# Side-chain swaps in a minibinder against I-ApeII

An arginine sits in a loop at this site on I-ApeII, a homing endonuclease from Aeropyrum pernix. It offers a binder a positive tip to pair with, a long stem to lie against and a backbone to hydrogen-bond to.

Target: MDQCLLEGYVAGIIDAEASLSVSIKIQEDLRCRVRVDPVFSITQDSKDVLNVVKNYFGCGRLMPKPGQEHLTLYVVDRLEALADCLIPKLDRLPLIVKKRGFEMFREIVLTLTRMKYRRVECCVIRDLVLKSYSLSSLNKKSKRKRSLEEILKIIPCDKAVEPPGER

Starting binder, 73 residues: MTREERKAVIRRVLNEKGLDNFDKYLSGKLNANLLADILLNLVEKDLKEHGHHYEAEDEDYEIAYEIFDELKQ

All structures here are computed, and the effect of each swap is inferred from a prediction of the interface, not measured. Each variant is built on the best design so far, called the parent. Swaps always refer to binder residues.

## 1. Asn31Glu

What does Asn31Glu do in a binder loop? It is expected to help and is kept. Asparagine only grazes target Leu79, whereas glutamate rests against it, probably thanks to its extra methylene. Binder Ala32 also meets target Tyr117.

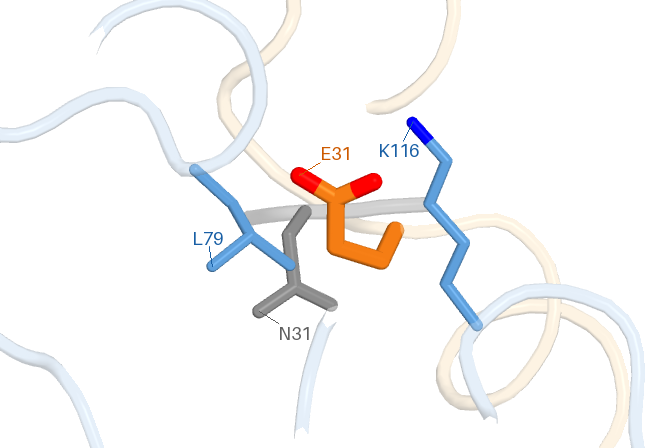
Asn31Glu, with the old side chain in gray, the new one in orange, and target Leu79 and Lys116 in blue. These views use one predicted model apiece and draw its polar contacts as dashes; some don't hold up in repeat predictions, and the text doesn't count them.

## 2. Asp37Ile/Ile38Lys/Asp58Glu

How does Asp37Ile/Ile38Lys/Asp58Glu fare? The set is expected to hurt badly, so the parent stays. In the parent, Asp37 and Asp58 form salt bridges with target Arg31 and Arg119, while Ile38 lies against target Asp29 and Leu30. The variant cannot be placed reliably, and no single swap can be blamed.

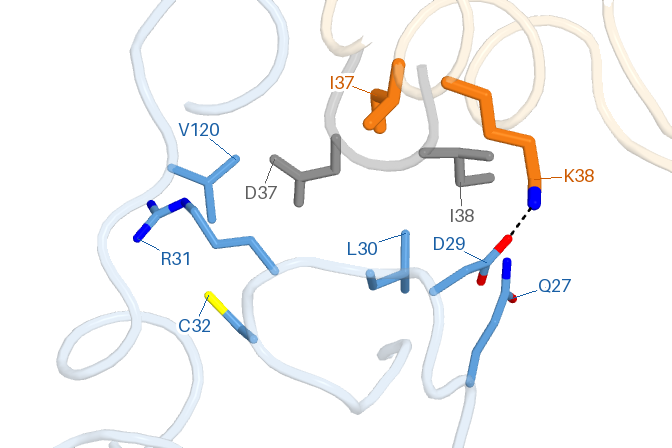
Asp37Ile/Ile38Lys near target Asp29, Leu30, Arg31 and Val120.

## 3. Gly28Gln/Asp37Leu/Ile38Tyr

What follows from Gly28Gln/Asp37Leu/Ile38Tyr? Expected to hurt greatly, it is dropped. No dependable pose emerges. Leucine cannot reproduce the charge pairing with target Arg31, and tyrosine may crowd the neighbouring target loop, but neither effect is isolated.

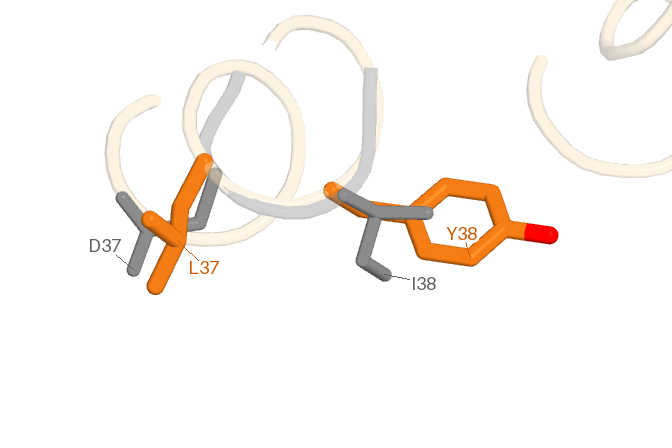
Asp37Leu/Ile38Tyr, with the parent overlaid on the variant's pose.

## 4. Lys29Glu

What happens when Lys29Glu reverses a loop charge? The swap is expected to help and joins the parent. Its backbone hydrogen bond to target Arg35 persists, while binder Asn33 replaces Tyr65 in bonding to the backbone of target Arg118. An acid plausibly suits this arginine-rich surface, though it forms no salt bridge.

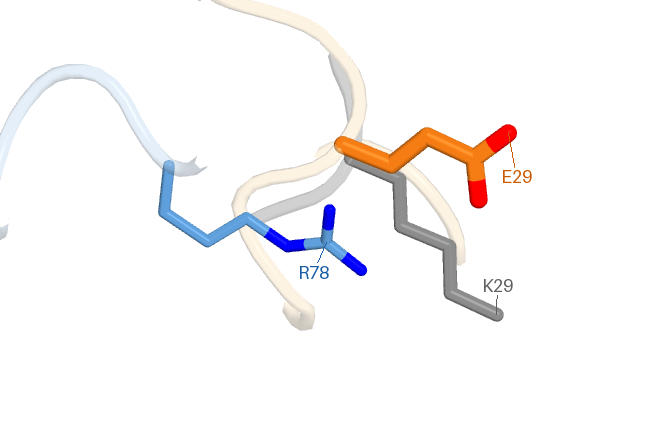
Lys29Glu beside target Arg78.

## 5. Gly28Trp/Leu34Asp/Ala56Asp

Where does Gly28Trp/Leu34Asp/Ala56Asp lead? It is expected to hurt severely and is discarded. The parent's Leu34 nestles against target Leu30 and Arg35, but the variant has no trustworthy placement. Burying a charge there could be costly, as could replacing a flexible loop glycine with tryptophan.

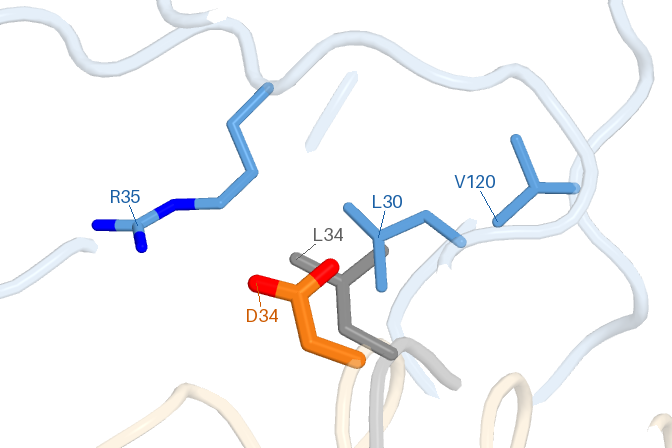
Leu34Asp near target Leu30, Arg35 and Val120.

## 6. Asn33Tyr

What does Asn33Tyr do in the binder's second helix? It is expected to help slightly and is carried forward. Asparagine bonds to the target backbone at Met115, Lys116 and Arg118. Tyrosine instead lies against target Leu79, Leu112 and Met115, and the pose shifts. The new hydrophobic contact may only just outweigh the lost hydrogen bonds.

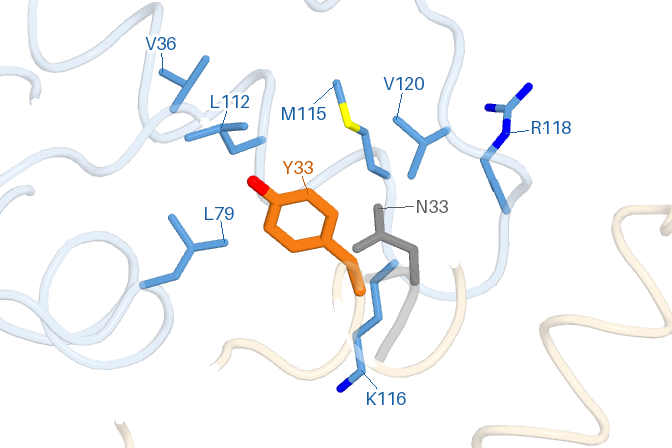
Asn33Tyr among target Val36, Leu79, Leu112, Met115 and Lys116.

## 7. Glu55Asp

Does shortening a loop acid with Glu55Asp matter? It is expected to hurt, so glutamate stays. Both acids pair with target Arg119, and aspartate adds a bridge to target Lys159. However, binder Glu29 loses its bond to target Arg35, and binder Tyr33 and Tyr61 lose some packing. Those distant losses may outweigh the local gain.

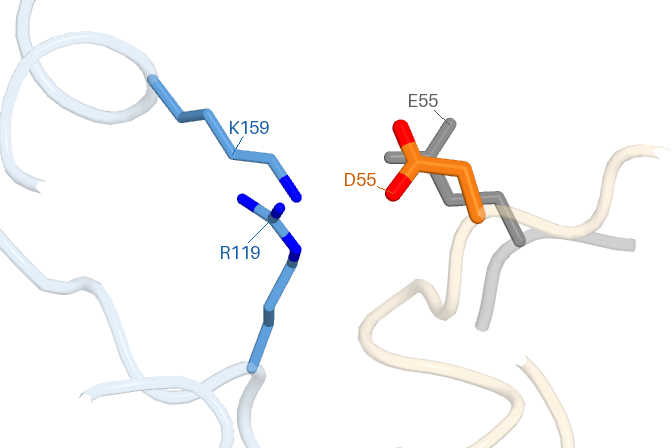
Glu55Asp with target Arg119 and Lys159.

## 8. Ala56Gln

What about Ala56Gln next door? It is expected to make little difference, and the parent is unchanged. Either residue bonds to target Arg119 through its own backbone, which may explain why the longer side chain adds nothing.

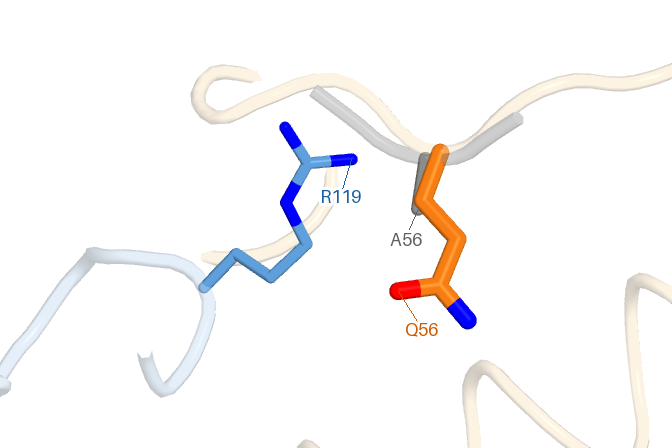
Ala56Gln beside target Arg119.

## 9. Asn41Val

How does the second helix take Asn41Val? This swap is expected to help and is retained. Asparagine hardly reaches target Asp29, while valine leans on target Arg31. That arginine also gains a salt bridge from binder Glu44 and a hydrogen bond from binder Tyr61, suggesting that valine steadies it among its partners.

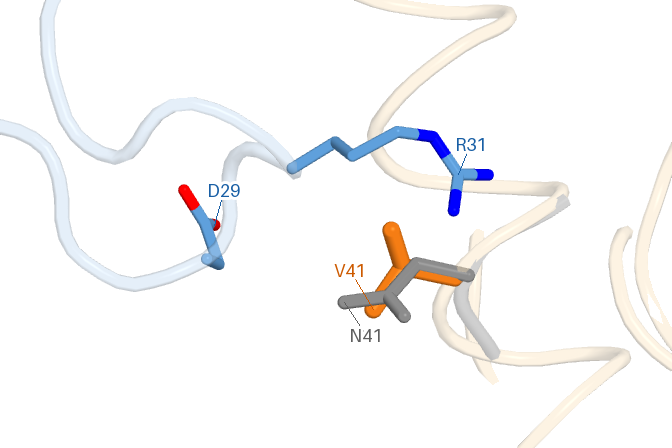
Asn41Val with target Asp29 and Arg31.

## 10. Asp37Gln

What if Asp37Gln removes a charge? The change is expected to hurt badly and is rejected. Aspartate engages target Arg31 through a salt bridge, packing and a hydrogen bond to its backbone. Glutamine keeps only the contact with target Val120, so losing the hold on the arginine is the likely cause.

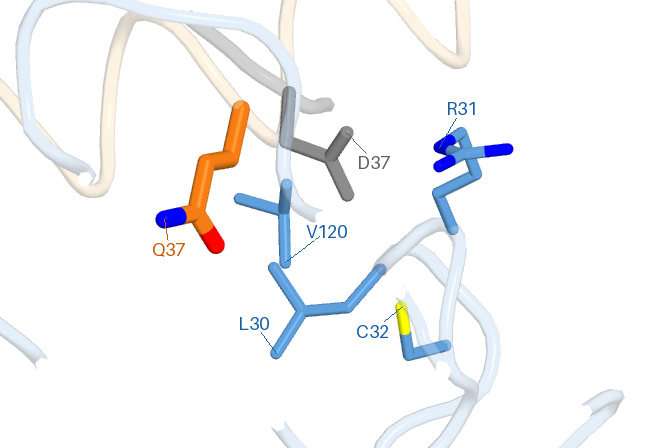
Asp37Gln near target Leu30, Arg31, Cys32 and Val120.

## 11. Asp37Glu

And if Asp37Glu keeps the charge but adds length? It is expected to hurt, though less than glutamine, and aspartate remains. The salt bridge to target Arg31 survives, but the hydrogen bond to its backbone does not. Together, these single swaps suggest that both charge and short reach matter.

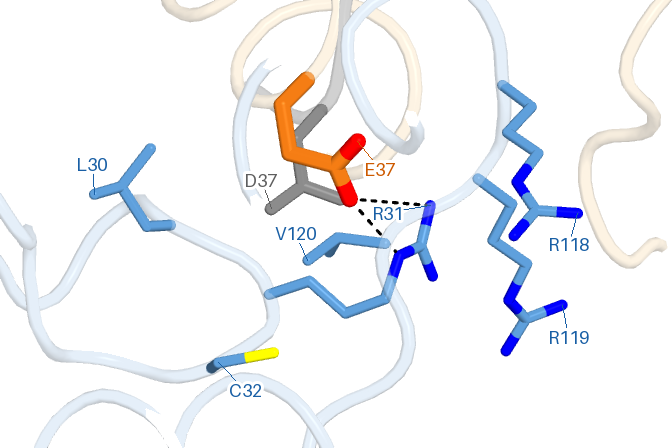
Asp37Glu near target Leu30, Arg31 and Val120.

## 12. Gly28Gln/Tyr33Ile/Tyr61Gln

What comes of Gly28Gln/Tyr33Ile/Tyr61Gln? The combination is expected to hurt greatly and is set aside. Binder position 28 stays peripheral, and Ile33 loses the tyrosine's contact with target Leu79 and Leu112. Binder Gln61 bonds to the target backbone but gives up packing against Tyr117 and Arg119, along with the bond to Arg31. Lost aromatic surface is a plausible cause, though the swaps cannot be separated.

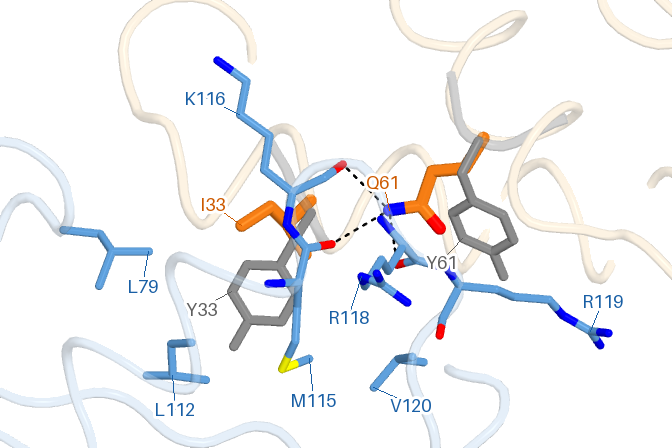
Tyr33Ile/Tyr61Gln with target Leu79, Leu112, Met115, Lys116, Arg118 and Arg119.

## 13. Tyr33Gln/Ile38Phe

How does Tyr33Gln/Ile38Phe compare with the parent? It is expected to hurt severely and goes no further. With no reliable pose, any explanation is tentative. Glutamine may cover target Leu79, Leu112 and Met115 poorly, or phenylalanine may not fit where isoleucine meets target Asp29 and Leu30.

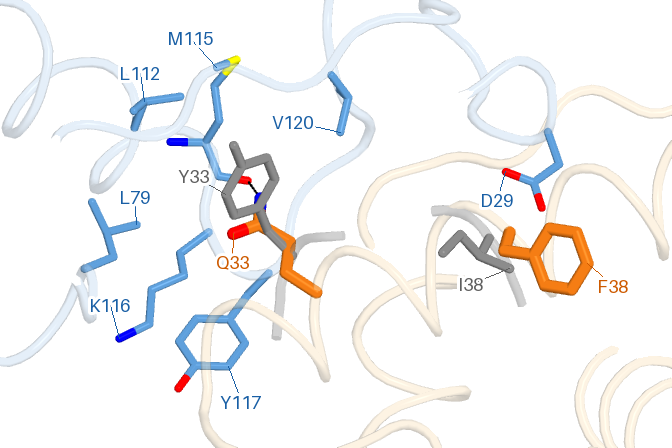
Tyr33Gln/Ile38Phe with target Asp29, Leu79, Leu112 and Met115.

## 14. Asn21Lys/Leu34Gln/His52Ile

What is the effect of Asn21Lys/Leu34Gln/His52Ile? Expected to help a little, this variant becomes the parent. Binder Lys21 forms a salt bridge with target Asp29, which asparagine only brushes. Binder Gln34 trades packing against target Leu30 and Arg35 for hydrogen bonds to Arg35 and the target's own Asp37. Position 52 makes no lasting contact either way. The polar contacts may explain the gain, but no swap earns sole credit.

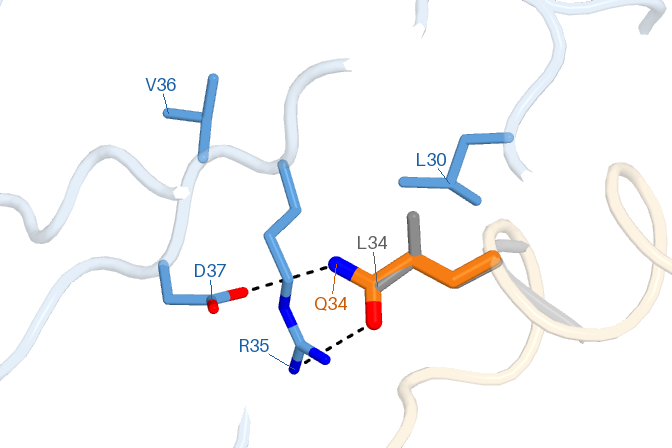
Leu34Gln with target Leu30, Arg35, Val36 and Asp37.

## 15. Asp58Tyr

What does Asp58Tyr do in the third helix? It is expected to hurt a great deal, so the parent stands. Tyrosine lies against target Arg118 and Arg119 but lacks aspartate's hydrogen bond to the Arg119 backbone. Binder Tyr33 also loses touch with target Leu112 and Met115. A small acid appears to suit this basic loop better than a ring.

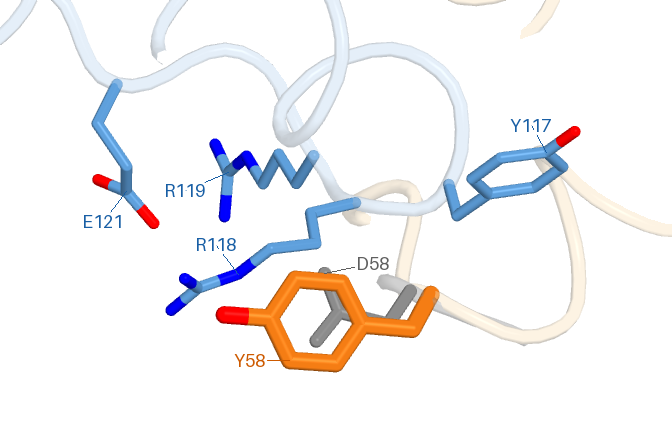
Asp58Tyr with target Tyr117, Arg118, Arg119 and Glu121.

## 16. Leu40Ala/Ile67Val

What happens when Leu40Ala/Ile67Val trims two side chains? The pair is expected to help and is kept. Position 40 only skims target Arg31 before and after, and position 67 has no consistent target contact. Binder Asp58 gains a salt bridge with target Arg118, but the swapped residues' own contacts do not explain the result.

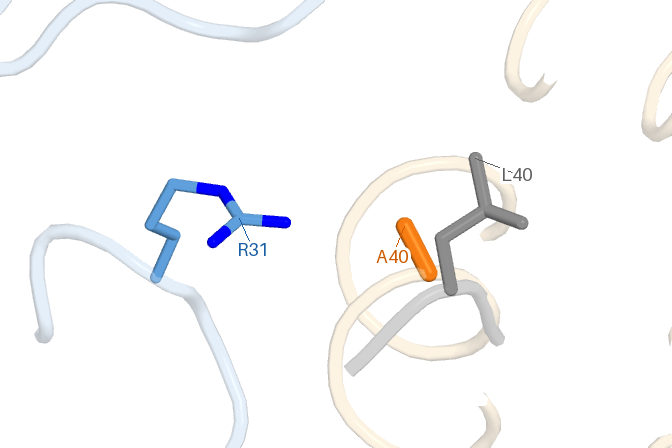
Leu40Ala beside target Arg31.

## The resulting design

Variant 16 is the best overall, predicted to be far better than the start, with a confidently modelled interface. It carries Asn21Lys/Lys29Glu/Asn31Glu/Asn33Tyr/Leu34Gln/Leu40Ala/Asn41Val/His52Ile/Ile67Val.

Final binder: MTREERKAVIRRVLNEKGLDKFDKYLSGELEAYQLADILAVLVEKDLKEHGIHYEAEDEDYEIAYEVFDELKQ

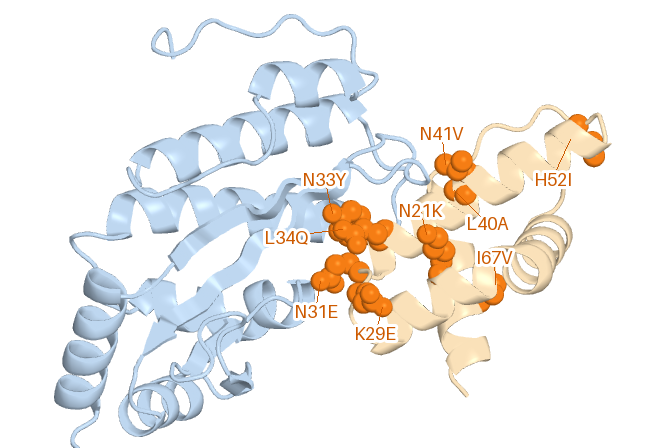
The final complex, with the target in pale blue, the binder in pale orange and side chains that differ from the start as orange spheres.

## What this target wants

The predictions favor a binder that surrounds target Arg31, with aspartate at 37, valine at 41, glutamate at 44 and tyrosine at 61. Along target Arg118 and Arg119 they favor acids, specifically binder Glu55 and Asp58. Binder Tyr33 covers the hydrophobic patch of target Leu79, Leu112 and Met115, while binder Ile38 meets target Leu30, and binder Tyr61 and Tyr65 lie against target Tyr117. Glutamates are preferred at binder positions 29 and 31, with weaker, shared evidence for Lys21 and Gln34.

The predictions disfavor neutralizing or lengthening binder Asp37, shortening Glu55 and putting tyrosine at 58. Replacing Tyr33 or Tyr61, or enlarging Gly28 or Ile38, also looks risky, although those swaps appear only in combinations.